Reading a KaiB-domain surface: what one nanobody design run suggests about binding it

The residue to look at first on this target is a glutamate in a β-strand, near the middle of the binding site. The binder's second loop lies against it, and its carboxylate can take hydrogen bonds but will resist any negative charge brought close. Three more glutamates sit around it, two on a helix and one in a loop, with leucines and a valine between them. So the surface is acidic at several points and greasy in between, and a binder has to deal with both.

The target is a KaiB domain-containing protein from bacteria; KaiB itself is best known as a part of the cyanobacterial circadian clock. The binder is a nanobody, a single antibody domain that makes contact mostly through three loops, CDR1, CDR2 and CDR3. Everything said here about binding, structures and outcomes alike, is computed and not measured. Residues are numbered sequentially along each chain as shown.

Target sequence: MNEPSSTTGFEAALRDRAQQAYVLRLYVVGLTPASQRAIMRLREICEQHLAGRYQLEVIDIHLQPELAAEADIIATPTLLRLLPEPVVRIVGDLADNHRVLVGLDLRPDE

Starting nanobody: QVQLQESGGGLVQPGGSLRLSCAASGTRVRYSALGWYRQAPGKERELVASILTNGDTAYAESVEGRFTISRDNVKNTLYLQMNSLKPEDTAMYYCRDILHGSWGQGTQVTVSS

The predicted pose of the binder on its target:
Amino acid sequence: MNEPSSTTGFEAALRDRAQQAYVLRLYVVGLTPASQRAIMRLREICEQHLAGRYQLEVIDIHLQPELAAEADIIATPTLLRLLPEPVVRIVGDLADNHRVLVGLDLRPDE
Amino acid sequence: QVQLQESGGGLVQPGGSLRLSCAASGTRVRYSALGWYRQAPGKERELVASILTNGDTAYAESVEGRFTISRDNVKNTLYLQMNSLKPEDTAMYYCRDILHGSWGQGTQVTVSS
Repeated sequence: MNEPSSTTGFEAALRDRAQQAYVLRLYVVGLTPASQRAIMRLREICEQHLAGRYQLEVIDIHLQPELAAEADIIATPTLLRLLPEPVVRIVGDLADNHRVLVGLDLRPDE
Repeated sequence: QVQLQESGGGLVQPGGSLRLSCAASGTRVRYSALGWYRQAPGKERELVASILTNGDTAYAESVEGRFTISRDNVKNTLYLQMNSLKPEDTAMYYCRDILHGSWGQGTQVTVSS
């Protein structure tokens, strides 16, 4: 049974990290099944580790190529962590949760 | 080269309003990621507000409901409308192009009777 409940000890621990806002962009080409799996996996990681303190924008470079050009995106998928500093680029296969967690400066049990 | 210049700071009484502006060059505010930060004396610099390319905004809890971030893509300018100002809002305010890692020089906001 939950002790303390999700409203007490767990939320207090998350508030220590709630001062750190994450701003993320994920660049993909098309909403293919592979892209959708990457998006879903990233959202799961964000909800597990960053609930309530992240913004994620998914950009389809086929539809909005100027956004990719502004960020100098040369391969997809690419995940940008714009905040917190410094900017981090995670290029290529995002199926490896470890690469994503390391790139977001997150630990598996946090 | 991205350059950002803030303006609009000043001295205002509690409950007053100010509008900060950040003129950008070397980047298009429409396609970048932008935010306002502030640094009060003795405190760390903190994110106050950000705006995504689709227009979605986010705010620090301490300013939500009182501050509004916006942008003008024609003038290539980012704004922060600050209403119901409190002494706790006293800080140097900075515009940031988060995508390119550039900062403005800051504009001072002082809320004092």

The central glutamate is the target's Glu57. The helix carries Glu66, Leu67, Glu70 and Ala71, the neighbouring strands carry Val23, Arg25, Gln55, Leu80, Leu82 and Leu83, and Glu85 sits in a loop. In the starting model, the binder's CDR1 lies along the helix, with Tyr31 against Glu66, Leu67 and Glu70. CDR2 runs beside Gln55 and Glu57. CDR3 places Ile98 and Leu99 on the leucines and pairs Arg96 with Glu85. Each trial below changes the best design so far, which at the outset is this starting nanobody.

Trial 1 is T57P/L99G, one mutation in CDR2 and one in CDR3. The T57P/L99G variant is predicted to lose affinity for the target, and by a wide margin, so the starting design stays. Before the change, Thr57 only just reaches the target's Gln55, while Leu99 rests against Glu70, Ala71 and Leu82. Afterwards the model can't place either residue reliably. Glycine has no side chain to cover that greasy patch, which may be part of the loss, but with two mutations together neither can be blamed alone.

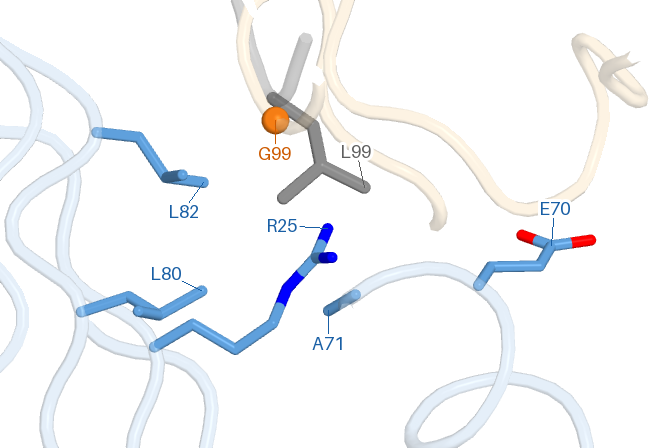
Close-up of L99G with the target's Arg25, Glu70, Ala71, Leu80 and Leu82; the old side chain is gray, the new one orange and the target's residues blue. Dashes in these pictures mark polar contacts in a single prediction; the text counts only contacts that most of the models share.

Trial 2 is Y31T, in CDR1. The Y31T variant: no gain, no loss in predicted binding, so the best design so far is still the starting one. Tyr31 lies across the target's Glu66, Leu67 and Glu70. Thr31 is smaller and keeps only Leu67, but its backbone now hydrogen-bonds to Arg25, and the binder's Arg30 forms a salt bridge with Glu66. My inference is that these new polar contacts roughly pay for the lost aromatic bulk.

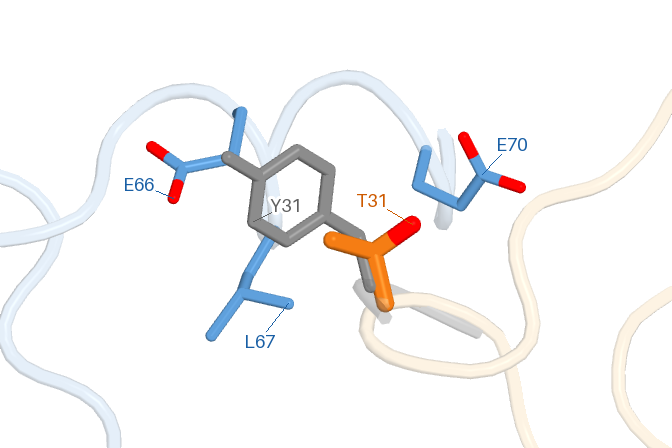
Close-up of Y31T with the target's Glu66, Leu67 and Glu70.

Trial 3 is N54D, in CDR2. As far as predicted binding to the target goes, N54D is detrimental, and the best design so far is unchanged. Asn54 hydrogen-bonds to the target's Glu57 through its backbone, and the model finds no dependable position for Asp54. The two side chains are nearly the same size, so the likely problem is charge: aspartate brings a second negative group up to a glutamate.

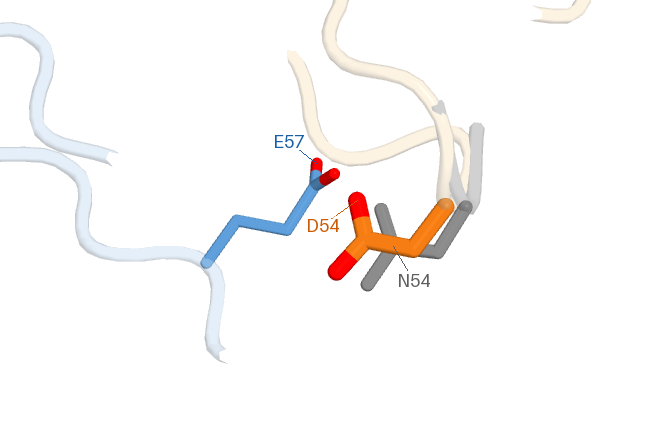
Close-up of N54D with the target's Glu57.

Trial 4 is R96G, at the start of CDR3. It is the R96G variant whose binding to the target is assessed here, and that binding is predicted to be weaker than that of the best design so far, which is kept. Arg96 lies against the target's Glu85 and forms a salt bridge with it. Glycine can do neither, and the variant's interface isn't modelled with any certainty. Losing a charge pair with nothing in its place is a plausible reason for the drop.

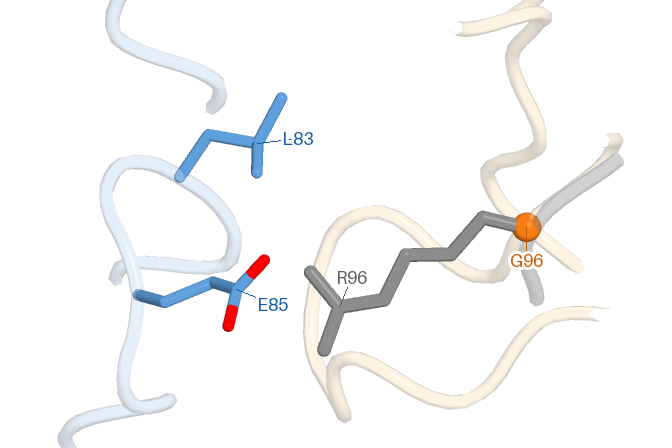
Close-up of R96G, the variant laid onto the earlier design's pose, with the target's Leu83 and Glu85.

Trial 5 returns to CDR1 with Y31Q. Y31Q probably impairs binding, according to the prediction, so Tyr31 stays. The tyrosine's contacts with the target's Glu66, Leu67 and Glu70 are no longer seen with any confidence once glutamine is there. It's tempting to blame polarity, but threonine is polar too and holds level at this same position. The contacts don't explain why glutamine does worse.

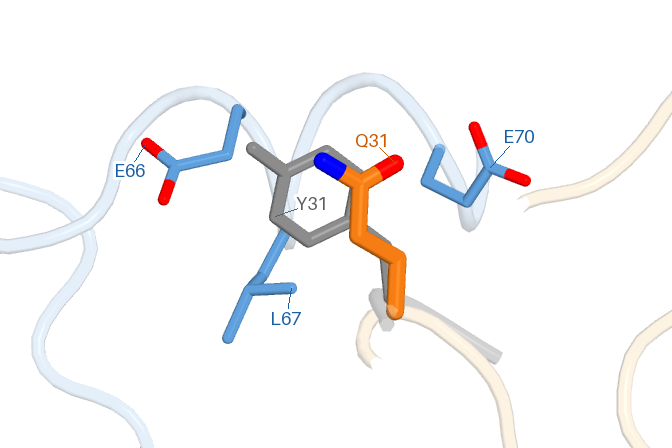
Close-up of Y31Q with the target's Glu66, Leu67 and Glu70.

Trial 6 is H100P, in CDR3. The H100P variant is predicted to lose affinity for the target, and the best design so far doesn't change. The side chain of His100 hydrogen-bonds to the backbone of the target's Glu70 and also rests against that residue. Proline's side chain can't hydrogen-bond at all, which probably contributes, though the new loop isn't placed well enough to say more.

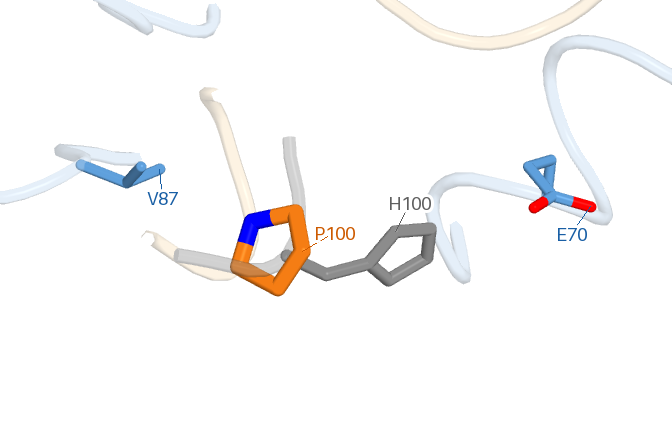
Close-up of H100P, the variant laid onto the earlier design's pose, with the target's Glu70 and Val87.

Trial 7 is L99S, a single mutation in CDR3. The L99S variant: a drop, with predicted binding to the target far worse, so Leu99 is kept. That leucine covers the target's Glu70, Ala71 and Leu82, and the model has no trustworthy placement for Ser99. Serine is small and polar, so it likely leaves the nonpolar part of this patch poorly covered. Unlike trial 1, this result belongs to position 99 alone.

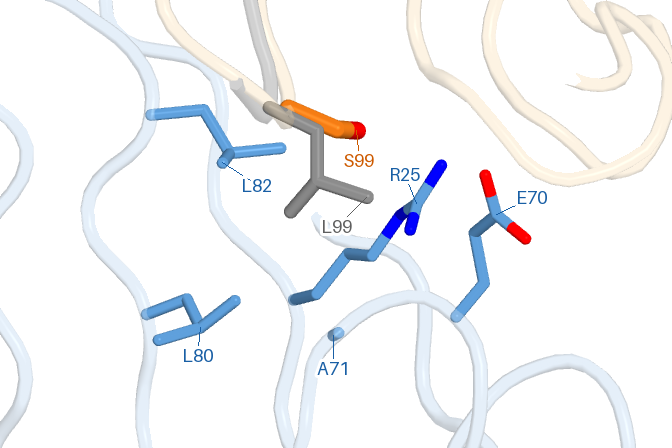
Close-up of L99S, the variant laid onto the earlier design's pose, with the target's Arg25, Glu70, Ala71, Leu80 and Leu82.

Trial 8 is L99F. As far as predicted binding goes, L99F is detrimental, and the best design so far remains the starting one. Phenylalanine is as greasy as the leucine it replaces, yet the contacts with the target's Glu70, Ala71 and Leu82 can't be confirmed in the new model. Since polarity isn't the issue, size is the likelier one: the aromatic ring may be too big for the space that leucine fills.

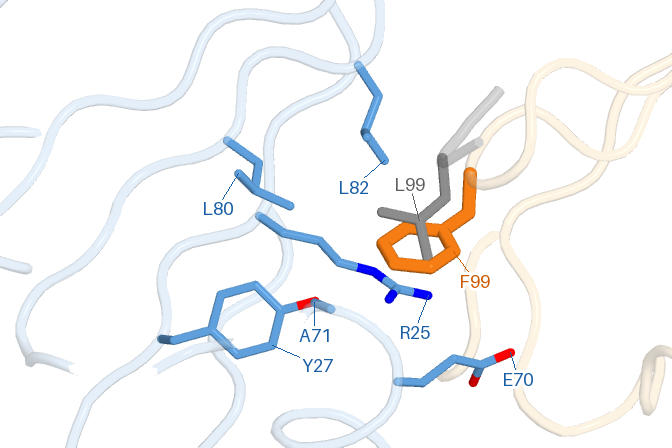
Close-up of L99F with the target's Arg25, Tyr27, Glu70, Ala71, Leu80 and Leu82.

Trial 9 is T53S, in CDR2. It is the T53S variant whose binding to the target is assessed here, and that binding is predicted to be stronger than that of the starting design, so T53S is carried forward. Thr53 hydrogen-bonds to the target's Glu57 with both side chain and backbone, and touches Leu67. Ser53 keeps the side-chain bond only. Nearby, Asn54 now lies against Glu57, and the backbone bond to Arg25 passes from the binder's Ser32 to its Tyr31. On balance the contacts don't clearly explain the gain; the smaller side chain may let the loop settle better.

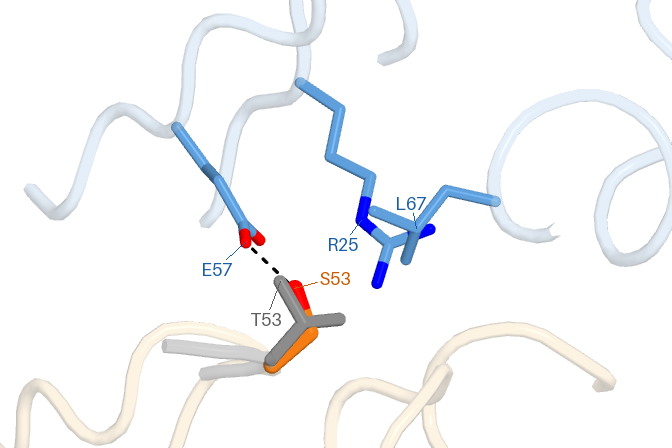
Close-up of T53S with the target's Arg25, Glu57 and Leu67.

Trial 10 is A58K, at the end of CDR2. A58K probably improves binding, by the same kind of prediction, and it joins T53S in the best design so far. Ala58 does no more than touch the target's Gln55. Lys58 keeps that contact, and its side chain also hydrogen-bonds to the backbone of Gly52. The likely reason is simple: lysine is long and polar enough to reach a partner that alanine can't.

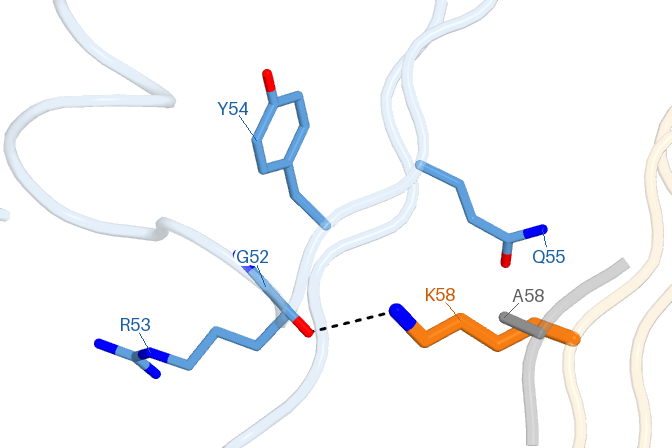
Close-up of A58K with the target's Gly52, Arg53, Tyr54 and Gln55.

Trial 11 is S53F/K58H, both in CDR2. The S53F/K58H variant is predicted to lose affinity for the target, far below the best design so far, which keeps Ser53 and Lys58. Phe53 gives up the hydrogen bond to the target's Glu57 and lies on Ile59 and Leu67 instead. His58 loses Gly52 but hydrogen-bonds to Gln55 and touches Val23. Around them, the binder's Ser50, Asn54 and Tyr31 lose their hydrogen bonds to Gln55, Glu57 and Arg25. A bulky ring in place of serine may push the loop away, but the pair can't be separated.

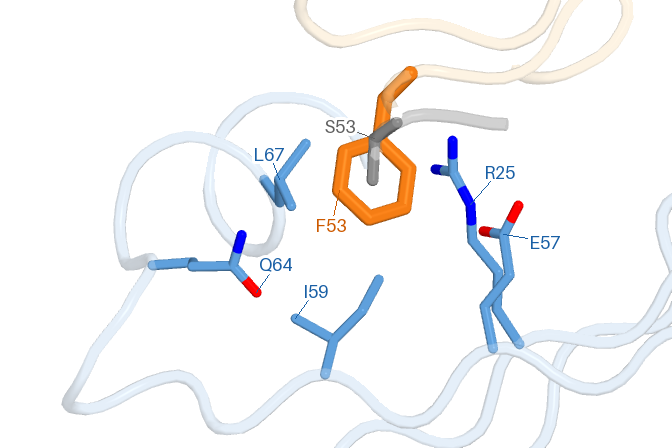
Close-up of S53F with the target's Arg25, Glu57, Ile59, Gln64 and Leu67.

Trial 12 is K58Q. The K58Q variant: a drop, with predicted binding to the target worse, so Lys58 stays. Gln58 remains against the target's Gln55 and hydrogen-bonds to it, but the bond to the Gly52 backbone is gone. The whole binder shifts as well: Tyr37 picks up a hydrogen bond to Glu85 and Leu52 reaches Val23, while Ser50 loses its bond to Gln55 and Leu52 leaves Glu57. Glutamine's shorter reach probably matters here.

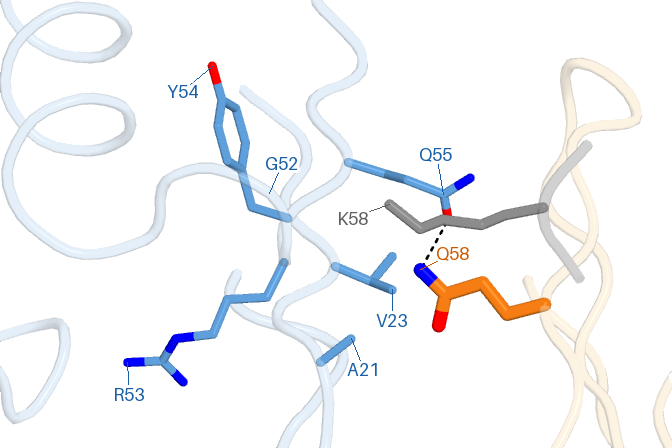
Close-up of K58Q with the target's Ala21, Val23, Gly52, Arg53, Tyr54 and Gln55.

Trial 13 is Y31L, in CDR1. As far as predicted binding goes, Y31L is beneficial, and it is carried forward with T53S and A58K. Leu31 keeps what Tyr31 has in the best design so far: the backbone hydrogen bond to the target's Arg25 and the contacts with Glu66, Leu67 and Glu70. What's new lies around it. The binder's Arg28 and Arg30 both form salt bridges with Glu66, and the backbone of Asp56 hydrogen-bonds to Gln55. A more compact side chain may leave those arginines freer to reach the glutamate.

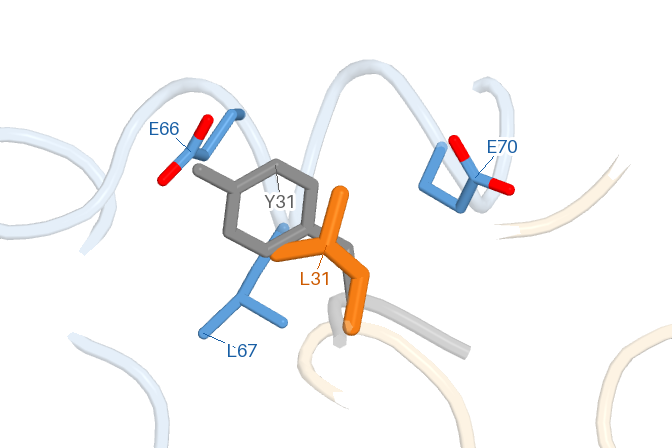
Close-up of Y31L with the target's Glu66, Leu67 and Glu70.

Trial 14 is S32I/I98F, one mutation in CDR1 and one in CDR3. It is the S32I/I98F variant whose binding to the target is assessed here, and that binding is predicted to be stronger than that of the best design so far, so both mutations are kept. Ile32 has only slight contact with the target's Arg25 and Glu70. Phe98 stays on Leu82 and Leu83, as Ile98 does, and adds Val23. In exchange, Asp56 loses its backbone bond to Gln55, and Leu99 no longer touches Leu82. The wider nonpolar cover from Phe98 is a reasonable explanation, but no variant tests either mutation alone.

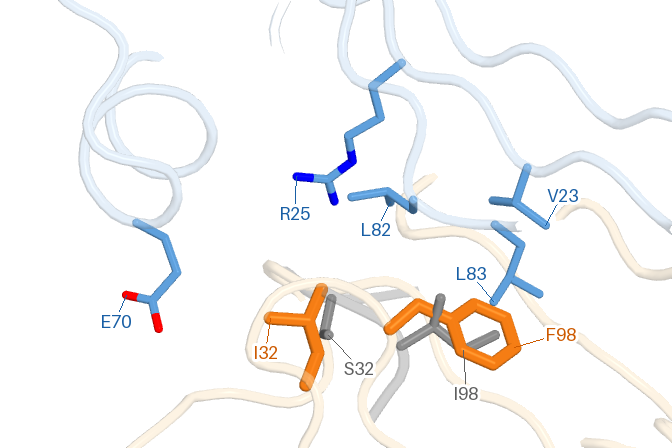
Close-up of I98F and S32I with the target's Val23, Arg25, Glu70, Leu82 and Leu83.

Trial 15 is S53I/R96Y. S53I/R96Y probably impairs binding, with a large predicted drop, and neither mutation is kept. In the best design so far, Ser53 hydrogen-bonds to the target's Arg25 and Glu57, with its backbone also bonding to Glu57, and Arg96 holds its salt bridge with Glu85. Isoleucine's side chain can't hydrogen-bond and tyrosine carries no positive charge, so both sites plausibly suffer. The new interface isn't modelled reliably, and the shares can't be divided.

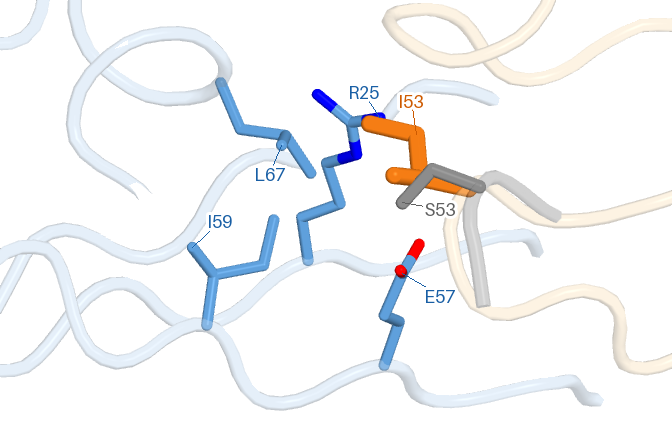
Close-up of S53I, the variant laid onto the earlier design's pose, with the target's Arg25, Glu57, Ile59 and Leu67.

Trial 16 is L31E. The L31E variant is predicted to lose affinity for the target, again by a wide margin, so Leu31 stays in the best design so far. That leucine sits against the target's Glu66, Leu67 and Glu70. With glutamate there, the model puts the binder somewhere else, and Glu31 has only a marginal contact with the target's own Leu31. Like charges repel, so a negative side chain facing two glutamates is a likely cause.

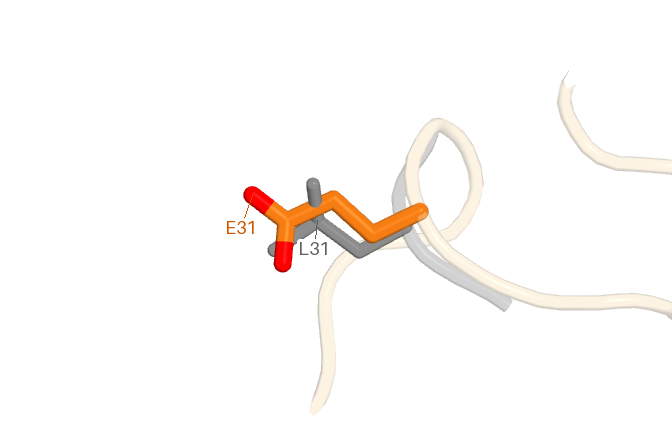
Close-up of L31E, the old binder laid onto the new pose, with no target residue close enough to be drawn.

Trial 17 is S53E. The S53E variant: a drop, with predicted binding to the target worse, so Ser53 is kept. Glu53 does form a salt bridge with the target's Arg25 and touches Leu67, but it also sits close to Glu57, charge against like charge. Elsewhere, Ile32 meets Glu70, Tyr37 bonds to Glu85 and Leu52 reaches Val23. Against that, Leu31 loses its backbone bond to Arg25, Ser50 its bond to Gln55, and Leu52 its contact there. The repulsion at Glu57 probably outweighs the new salt bridge.

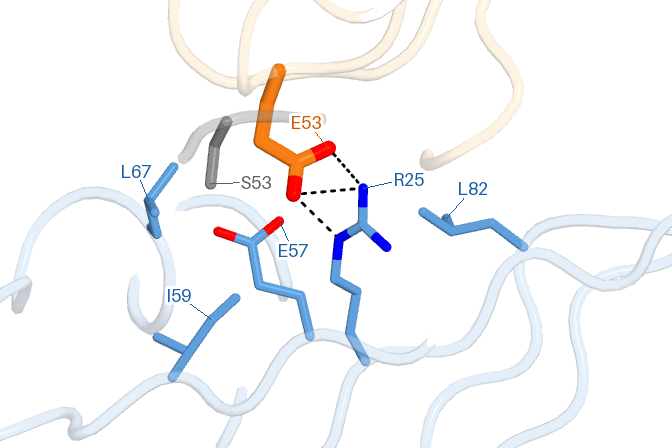
Close-up of S53E with the target's Arg25, Glu57, Ile59, Leu67 and Leu82.

Trial 18 is L99P. As far as predicted binding goes, L99P is detrimental, strongly so, and Leu99 is kept. Leu99 rests on the target's Glu70 and Ala71, and no dependable position emerges for Pro99. Proline is nonpolar, so lost greasiness isn't the obvious explanation; its stiff backbone may hold the loop in a shape that doesn't suit this site.

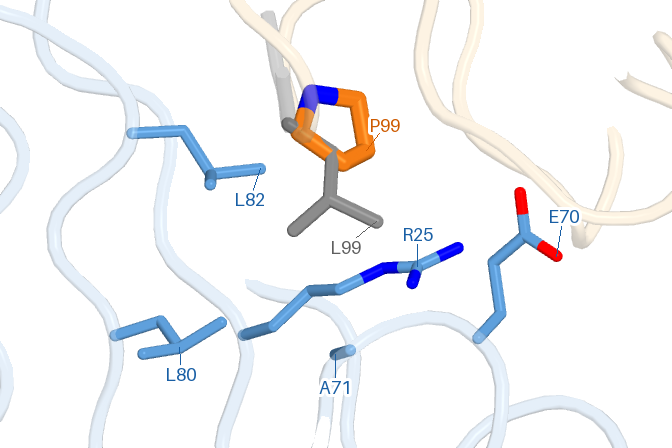
Close-up of L99P with the target's Arg25, Glu70, Ala71, Leu80 and Leu82.

The overall best is therefore the design from trial 14, which carries Y31L, S32I, T53S, A58K and I98F. It is predicted to bind far better than the starting nanobody, and its interface is modelled with confidence.

Final nanobody: QVQLQESGGGLVQPGGSLRLSCAASGTRVRLIALGWYRQAPGKERELVASILSNGDTKYAESVEGRFTISRDNVKNTLYLQMNSLKPEDTAMYYCRDFLHGSWGQGTQVTVSS

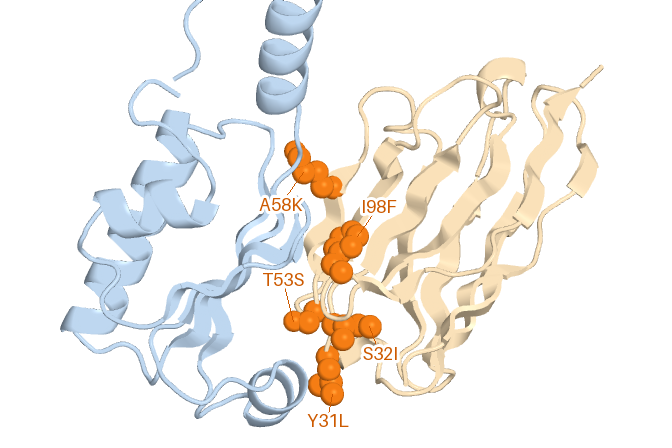
The whole final complex, with the target in pale blue, the binder in pale orange and the side chains that differ from the start as orange spheres.

So what does this target want from a binder? The predictions favor a compact nonpolar residue at position 31, over the target's Leu67 and between Glu66 and Glu70. Leucine does best there, threonine merely equals tyrosine, and glutamate fares very badly. Arg30 beside it is well placed to pair with Glu66.

In CDR2, they favor a small side chain that can hydrogen-bond at position 53, next to the target's Glu57 and Arg25. Serine beats threonine, and glutamate loses. Phenylalanine and isoleucine also do badly there, though each came with a second mutation. Position 54 is better left as asparagine than made acidic. At 58, a long lysine that reaches the Gly52 backbone is favored over alanine and glutamine.

In CDR3, leucine at 99 is the firmest requirement: serine, phenylalanine and proline all lose on their own, and glycine loses alongside T57P. Arg96 should stay to pair with Glu85, since glycine there is predicted to weaken binding, and His100 is preferred to proline. A broad aromatic at 98, over Val23, Leu82 and Leu83, looks favorable, but that rests on a trial shared with S32I.

The main thing to avoid is negative charge facing the target's glutamates: it loses at 31, 53 and 54 alike. After that, avoid swapping Leu99 for anything smaller, bulkier or stiffer.